# A Greasy Patch with Polar Edges: Binder Variants on a Head-Tail Connector Protein

## The chemical problem

The target is a head-tail connector protein from *Shewanella*; the sequence shown may be one domain of it. Proteins of this family help join the head of a tailed phage to its tail.

Target sequence: MIPRVINKASYYDVDLQLIRDHIREWDDEIAPDDYLKALSNSAWSWIENYLNRQLSKSLVELTIDEDIAGRPFYLPYGEVISIVDVKDKKSKPVSYQYDSGSERITLSRGFQTPYKVVFECGYLAYSVIPQSIRMAHLMLVATLYQQREDQSPIGVNSVSFNIKALLDTFRYRPI

The site mixes two kinds of chemistry. Target residues W26, M135, L138, M139, F161, A165 and L166 offer greasy surface that a binder can bury. Among them sit S160, N162, K164, D168 and T169, which are polar or charged and lose hydrogen bonds to water if nothing replaces them. A binder has to cover the first group without stranding the second.

The starting design is a 72-residue minibinder that meets this site with three helices.

Starting design: MSKREIAFRQIKFIVKNLDEDEFEEFLKTISSNYKNYSPDEVKYGLEALRYLAKKFDLEEEIEELFKFILKR

Predicted starting complex, target first:
């Protein structure tokens, strides 16, 4: 199964004053707004990759070559908002059932692979994101701000265990 | 800023913002995943927890975690 993010909302506009208040405990200098926004976006991107989730609202196309009709399976990323479209090889609509309780989808038999499942996932607002994830984001922005000499993508070794421990409960690992 | 000081500030932020249930989950996550973390950072984090987490009345749980992680 191969997911492709077709469309993705901008990351949340976190109140820059919230970021500045958190950073001021570490440094008295005032960073430019554009710089803090760039750090915030980098931190969100890192957390998404670490969790194997889409945090900002995303439209995803899942291509399924496997013959799994009749068998429930998990959609990638989790936090499914809606199933938009399910089609077969000939672009015929495929009947399906989605169980929000188990977060699994089952495709009806009688259609031809590959299937394409288009769905929306993520969180609709900053305030709906779990607090531990929001805290991890603020701590990671502060980490990036403290380590201004790191110009490369954020590495796992540059992120403290405290941030990882806040996030680990939310890591998405479907079977 | 030293790694010890960073750990103290991060734990202070965590202790300030988590409720008791969330904090217990945080400790369980450390217990389950500590081998994937830097040993020095875990040590500094546990030292900060001993000092800062008294408000949760979980001193025994934190001491058990300290002994478990630092055993051998």
């Amino acid at each position: 199964m191969i997911p492709r993010v077709i469309n993705k909302a901008s990351y949340y506009d976190v109140d820059l004053q919230l970021i500045r208040d958190h950073i001021r405990e570490w440094d008295d200098e005032i960073a430019p707004d554009d710089y803090l926004k760039a750090l915030s976006n980098s931190a969100w991107s890192w957390i998404e990759n670490y969790l194997n989730r889409q945090l900002s609202k995303s439209l995803v196309e899942l291509t399924i070559d496997e013959d799994i009709a009749g068998r429930p399976f998990y959609l990638p990323y989790g936090e499914v908002i809606s199933i938009v479209d399910v089609k077969d090889k000939k672009s015929k609509p495929v009947s399906y059932q989605y169980d929000s309780g188990s977060e699994r989808i089952t495709l009806s038999r009688g259609f031809q692979t590959p299937y394409k499942v288009v769905f929306e996932c993520g969180y609709l607002a900053y305030s709906v994101i779990p607090q531990s994830i929001r805290m991890a984001h603020l701590m990671l922005v502060a980490t990036l701000y403290q380590q201004r000499e790191d110009q490369s993508p954020i590495g796992v070794n540059s992120v403290s265990f405290n941030i990882k421990a806040l996030l680990d409960t939310f890591r998405y690992r479907p079977i | 800023m030293s790694k010890r000081e960073i750990a103290f500030r991060q734990i202070k932020f965590i202790v300030k913002n988590l409720d008791e249930d969330e904090f217990e989950e945080f400790l369980k996550t450390i217990s389950s995943n500590y081998k994937n973390y830097s040993p020095d950072e875990v040590k500094y984090g546990l030292e900060a927890l001993r000092y800062l987490a008294k408000k949760f009345d979980l001193e025994e749980e934190i001491e058990e975690l300290f002994k478990f992680i630092l055993k051998r």

Its helix 1 runs along target W26, M135, M139 and N162. Helix 2 covers A165, L166, D168 and T169, and helix 3 reaches S160 and F161. Structures and outcomes alike are computed, by a model that judges predicted interfaces, and none of them is measured.

Each variant below changes the current lead, the best design so far. Try to guess each answer before reading it.

## T29→W

Q: T29 sits on binder helix 2. What happens when this small polar residue becomes a large aromatic one?

A: The mutation is predicted to be harmful, and the starting design remains the current lead. T29 packs against target A165 and D168 and hydrogen-bonds to T169. The model cannot place W29 with confidence. Tryptophan is probably too bulky for a spot that a small side chain fills.

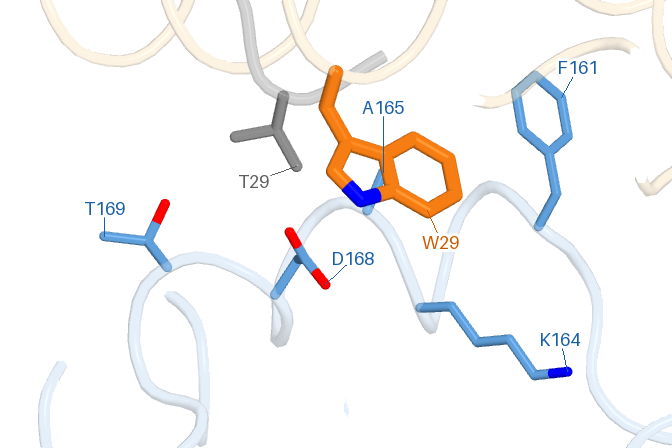
Close-up of T29→W with target residues F161, K164, A165, D168 and T169; the old side chain is gray, the new one orange and the target blue. The close-ups each come from a single predicted structure, whose polar contacts are dashed; the text counts only contacts that most of the models share.

## R9→Q

Q: R9 lies on binder helix 1. Does it matter if its positive charge is replaced by a neutral amide?

A: Hardly at all: predicted affinity stays about the same, and the current lead is kept. R9 packs on target W26, and its side chain hydrogen-bonds to the backbone of target E25. Q9 loses that bond but still covers W26, which suggests that the bond contributes little here.

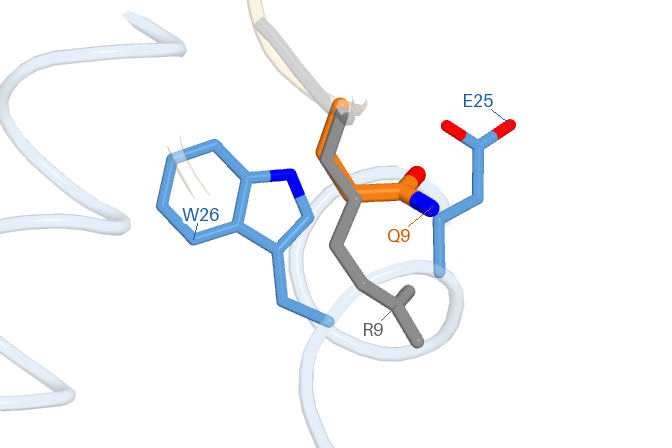
Close-up of R9→Q with target residues E25 and W26.

## Q10→L + I11→T

Q: Two neighbors on binder helix 1 change together, one from polar to greasy and the other from greasy to polar. How does the pair fare?

A: Predicted affinity falls sharply, so neither mutation is carried forward. Q10 packs on target M139 and N162 and hydrogen-bonds to S160 and N162, while I11 packs on N162. Neither replacement settles into a reliable position. Leucine cannot make Q10's side-chain hydrogen bonds, a likely part of the loss, but this variant cannot divide the blame.

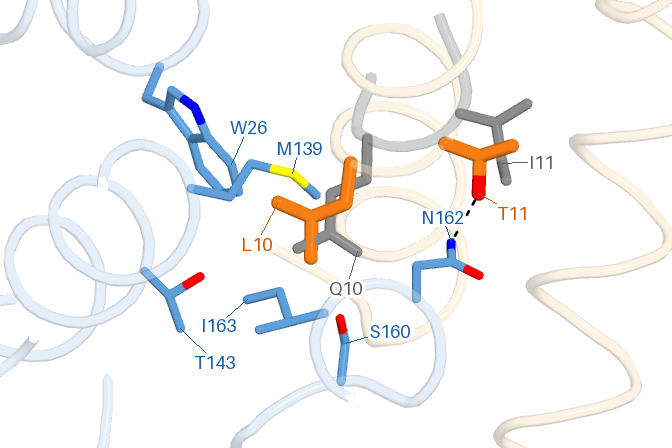
Close-up of Q10→L + I11→T with target residues W26, M139, T143, S160, N162 and I163.

## N17→H + E41→K

Q: N17 is on binder helix 1 and E41 on helix 3. What does it do to swap in a histidine and reverse a charge at once?

A: This pair is predicted to be strongly harmful, and the current lead stands. N17 packs on target M135, and its backbone, not its side chain, hydrogen-bonds to Q131. E41 packs on S160 and F161, and its side chain bonds to the backbone of F161. The model is unsure where both new side chains go. Lysine's opposite charge may suit E41's place poorly, though the two effects are not separated.

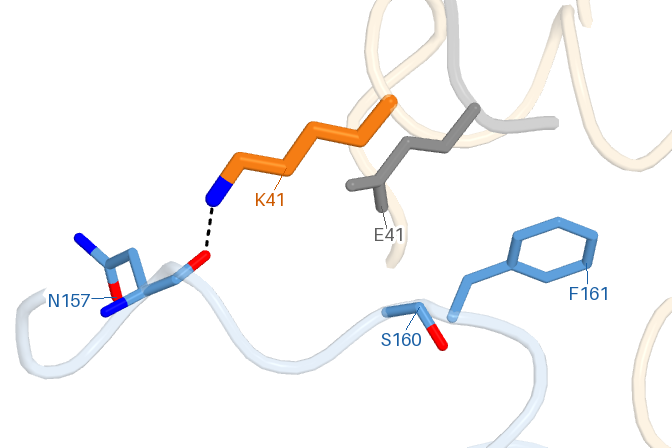
Close-up of E41→K, from the paired variant, with target residues N157, S160 and F161.

## Q10→L

Q: The leucine at position 10 now appears by itself, with I11 left in place. Is it tolerated?

A: No, predicted affinity again drops a long way, and Q10 stays. This isolates the mutation: leucine at this position is enough to do major harm in the model. Q10's hydrogen bonds to target S160 and N162 have no counterpart in a purely greasy side chain, whose modelled position is again uncertain.

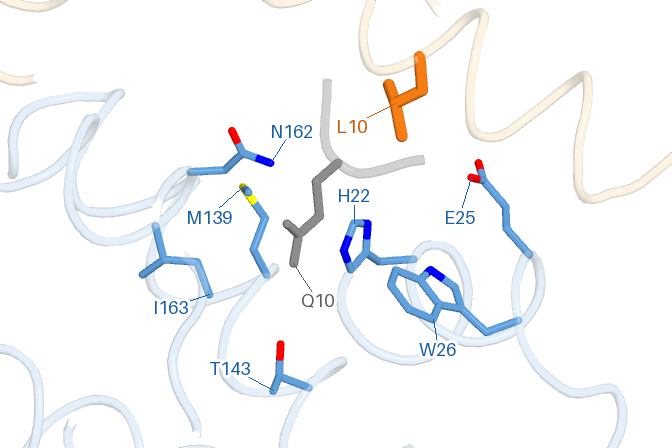
Close-up of Q10→L, laid onto the earlier design's pose, with target residues H22, E25, W26, M139, T143, N162 and I163.

## E41→V

Q: E41 on binder helix 3 is changed alone, to a small greasy residue. Can valine stand in for glutamate?

A: It is predicted to be harmful, and E41 is retained. Glutamate packs on target S160 and F161 while its side chain hydrogen-bonds to the F161 backbone. Valine cannot form that bond, which plausibly accounts for the loss, and its own placement is not dependable.

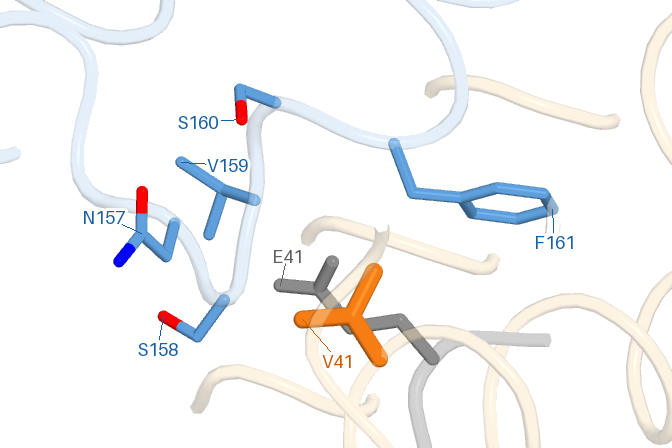
Close-up of E41→V with target residues N157, S158, V159, S160 and F161.

## V42→L

Q: Next to E41 on binder helix 3 is V42. What does a slightly larger greasy side chain do there?

A: Predicted affinity rises, and L42 joins the current lead. Both valine and leucine pack on target F161, so the list of contacts is unchanged. Leucine's extra bulk may cover more of that aromatic ring.

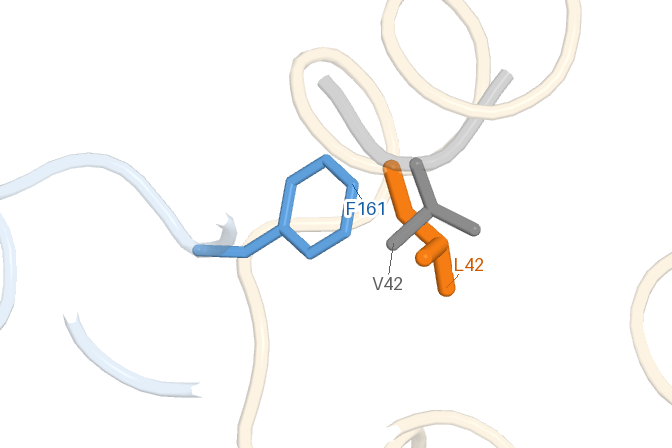
Close-up of V42→L with target residue F161.

## Q10→E

Q: Position 10 on binder helix 1 is revisited, this time keeping the side chain polar but adding a negative charge. Is the charge welcome?

A: The mutation is predicted to be helpful, and E10 enters the current lead. Before and after, the residue packs on target W26, M139 and N162 and hydrogen-bonds to S160 and N162. Identical contacts do not explain the gain. The added charge is the obvious difference, but how it helps is unclear.

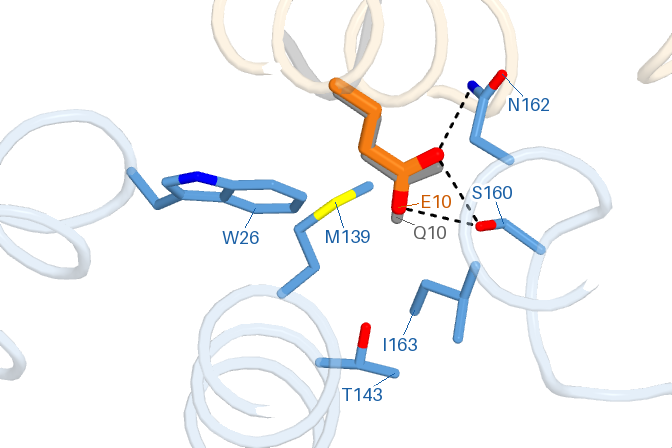
Close-up of Q10→E with target residues W26, M139, T143, S160, N162 and I163.

## L42→I

Q: Leucine at position 42 becomes isoleucine, which has the same atoms in a different arrangement. Does shape matter?

A: Very much, it seems: predicted affinity falls steeply, and L42 stays. L42 packs on target F161, whereas I42 holds no steady contact with the target. Elsewhere, binder I30 gains A165 and F13 loses L138. Side-chain shape is the likely cause, since size and greasiness barely change.

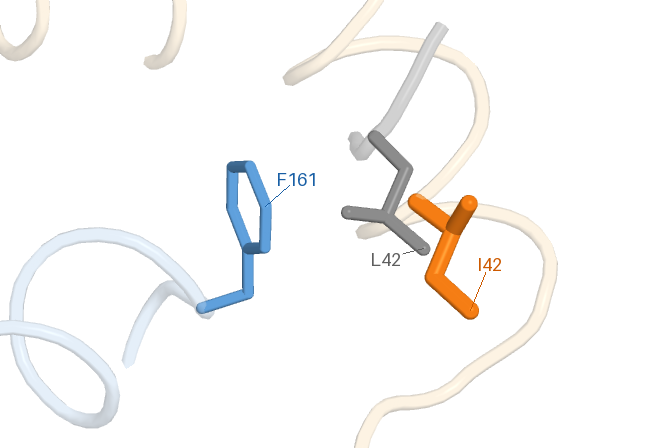
Close-up of L42→I with target residue F161.

## F13→L

Q: F13 is an aromatic residue on binder helix 1. Will a smaller greasy one do?

A: Not according to the model, which predicts a large loss; F13 is kept. Phenylalanine packs on target H22, M135, L138 and M139. Leucine keeps H22 and M139 but loses M135 and L138, probably because it is smaller.

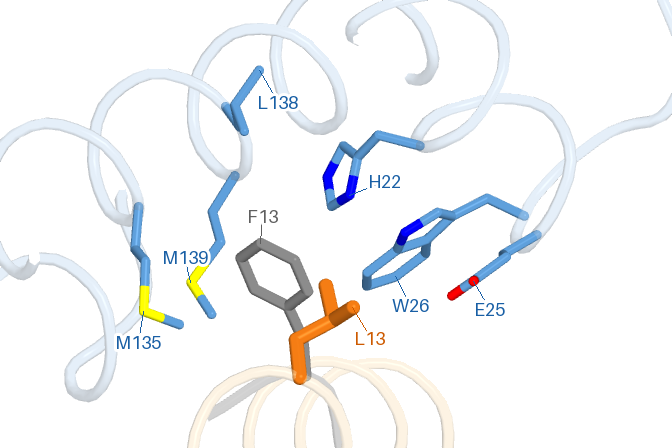
Close-up of F13→L with target residues H22, E25, W26, M135, L138 and M139.

## F26→R

Q: Binder helix 2 carries F26. What if this greasy ring gives way to a long, positively charged chain?

A: The change is predicted to be severely harmful and is dropped. F26 packs on target A165 and L166, both greasy. R26 finds no trustworthy position, and a charge is a likely misfit against such neighbors.

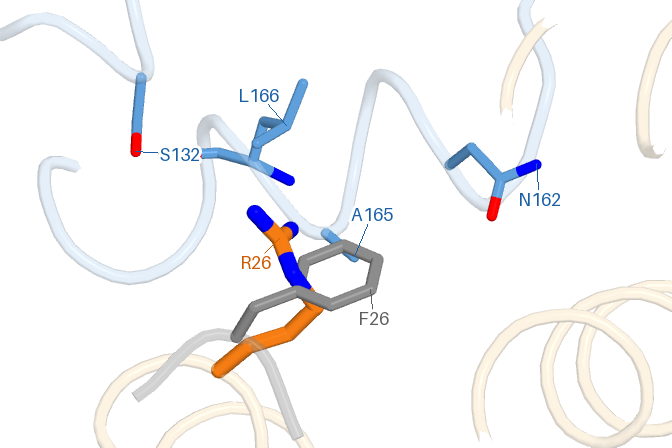
Close-up of F26→R with target residues S132, N162, A165 and L166.

## E10→W + F13→E

Q: On binder helix 1, an acid becomes an aromatic while an aromatic becomes an acid. Can the two trade characters?

A: Predicted affinity collapses, and the current lead keeps both E10 and F13. E10 packs on target W26, M139 and N162 and hydrogen-bonds to S160 and N162; F13 covers H22, M135, L138 and M139. Neither new side chain is placed reliably. A charge among F13's greasy partners is a probable problem, but the pair does not show which mutation costs more.

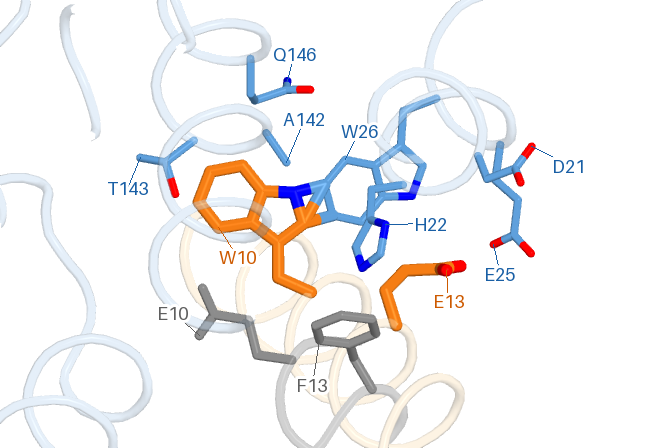
Close-up of E10→W + F13→E with target residues D21, H22, E25, W26, A142, T143 and Q146.

## A7→I + R9→L

Q: Two positions on binder helix 1 turn greasier together. Is that a good trade?

A: The pair is predicted to be helpful, and both I7 and L9 are carried forward. A7 only grazes target N162, while I7 packs on F161. L9 gives up R9's side-chain bond to the backbone of target E25 but still packs on W26. More greasy surface against F161 may help, though credit cannot be assigned to either mutation alone.

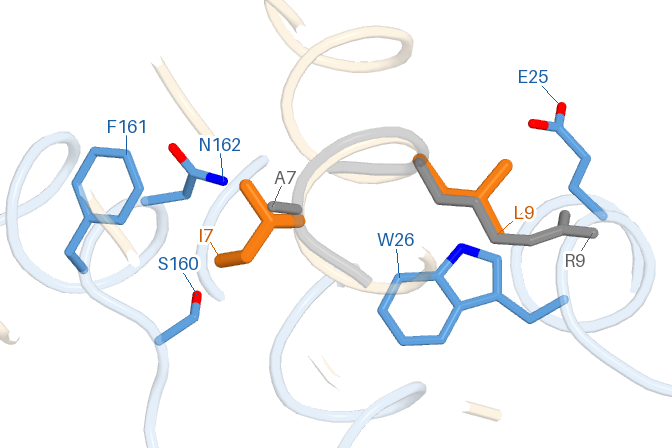
Close-up of R9→L + A7→I with target residues E25, W26, S160, F161 and N162.

## I7→L

Q: The new isoleucine at position 7, on binder helix 1, becomes leucine. Are the two interchangeable?

A: They are not: the swap is predicted to be highly damaging, and I7 remains. Both side chains pack on target F161, so the contacts leave the size of this fall unexplained.

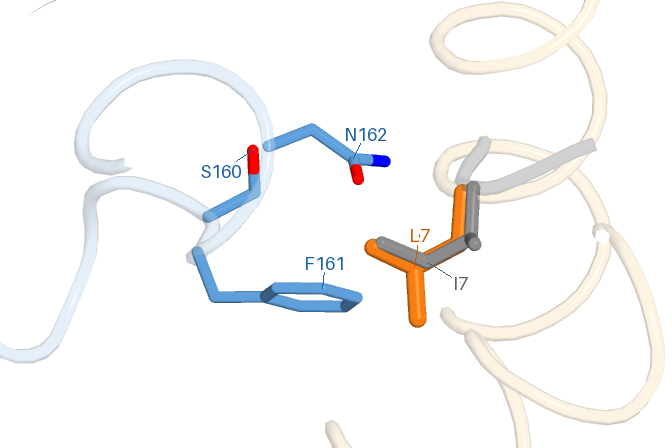
Close-up of I7→L with target residues S160, F161 and N162.

## E10→P

Q: What does proline do in place of E10, within binder helix 1?

A: Predicted affinity plunges, and E10 stays. The glutamate's packing on target W26, M139 and N162 and its hydrogen bonds to S160 and N162 are replaced by a residue with no dependable placement. Proline also tends to disrupt helices, so the damage may reach beyond one side chain.

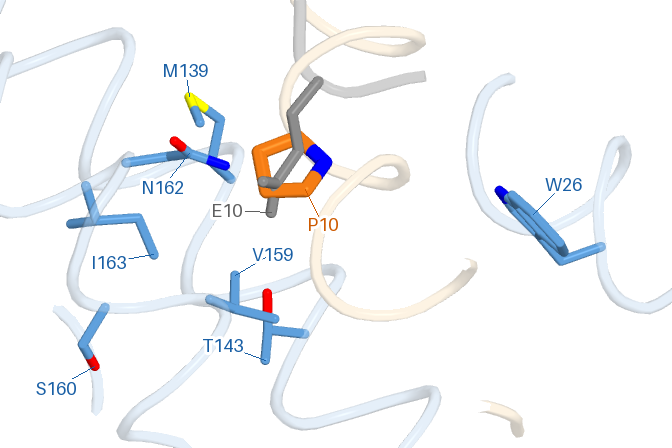
Close-up of E10→P with target residues W26, M139, T143, V159, S160, N162 and I163.

## E25→D

Q: Binder E25, on helix 2, is shortened while its charge is kept. Is the difference felt?

A: The mutation is predicted to be harmless, with affinity about level, so the current lead is left as it is. E25 makes only slight contact with target T169, and D25 makes no steady contact at all. There was little to lose.

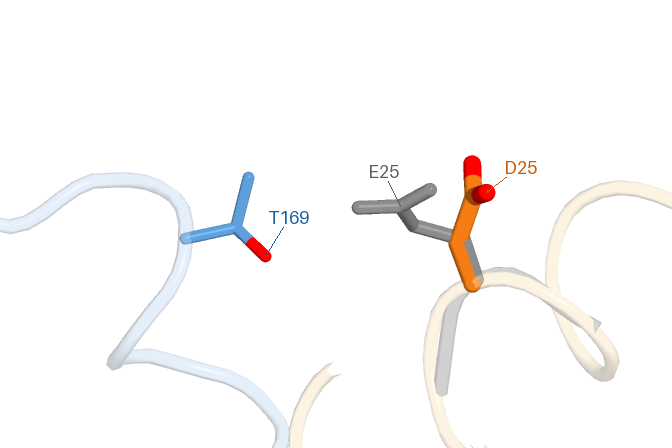
Close-up of E25→D with target residue T169.

## I11→V

Q: I11 on binder helix 1 loses a little greasy bulk. Which way does the balance tip?

A: Predicted affinity rises, and V11 is carried forward. I11 packs on target N162, while V11 scarcely meets it. The gain therefore does not come from added contact, and the contacts offer no clear reason for it.

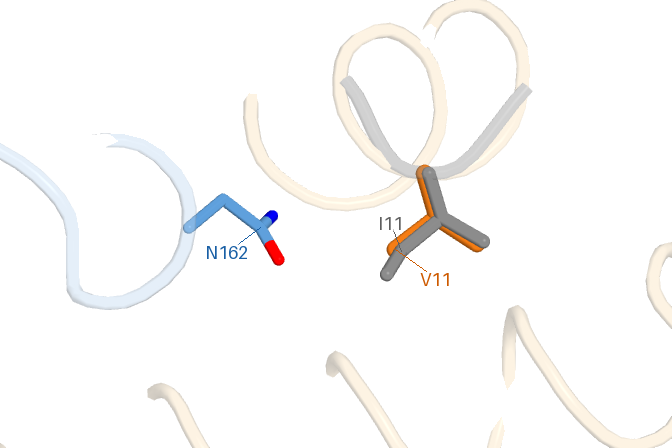
Close-up of I11→V with target residue N162.

## The overall best

The best design combines V42→L, Q10→E, A7→I, R9→L and I11→V, and its predicted affinity is far better than that of the start.

Final design: MSKREIIFLEVKFIVKNLDEDEFEEFLKTISSNYKNYSPDELKYGLEALRYLAKKFDLEEEIEELFKFILKR

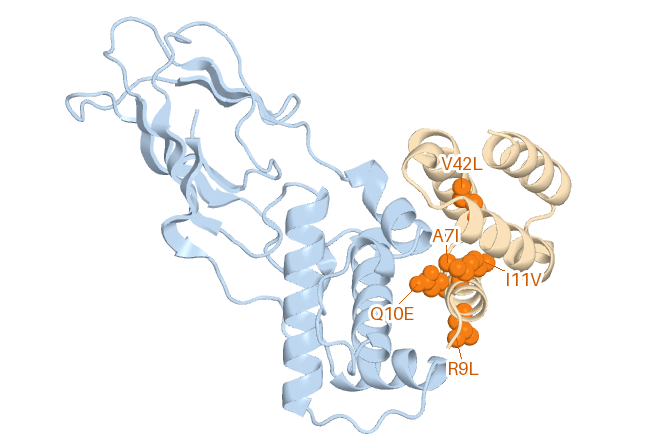
The whole final complex, with the target pale blue, the binder pale orange and the side chains that differ from the start shown as orange spheres.

## What this target wants from a binder

The predictions favor greasy side chains of specific shape against the target's greasy patch. On helix 1, F13 should stay aromatic to cover H22, M135, L138 and M139; leucine falls short. On helix 2, F26 suits A165 and L166, where arginine is strongly disfavored. Facing F161, position 42 prefers leucine to valine or isoleucine, and position 7 prefers isoleucine to leucine, although isoleucine's gain over alanine arrived together with R9→L.

They also favor polar side chains where the target is polar. Position 10 should hydrogen-bond to S160 and N162, with glutamate ahead of glutamine; leucine and proline are both costly there. E41 is worth keeping for its bond to the F161 backbone, and T29 for its fit beside A165, D168 and T169, where tryptophan does worse.

Other positions look more forgiving. Position 9 tolerates glutamine, and leucine is accepted there alongside I7, so packing on W26 seems to matter more than the bond to target E25. Binder E25 can be shortened without predicted cost, and valine is favored at position 11 for reasons the contacts do not reveal. Histidine at 17, lysine at 41, threonine at 11, and tryptophan at 10 with glutamate at 13 were seen only in harmful pairs, so their separate effects remain open.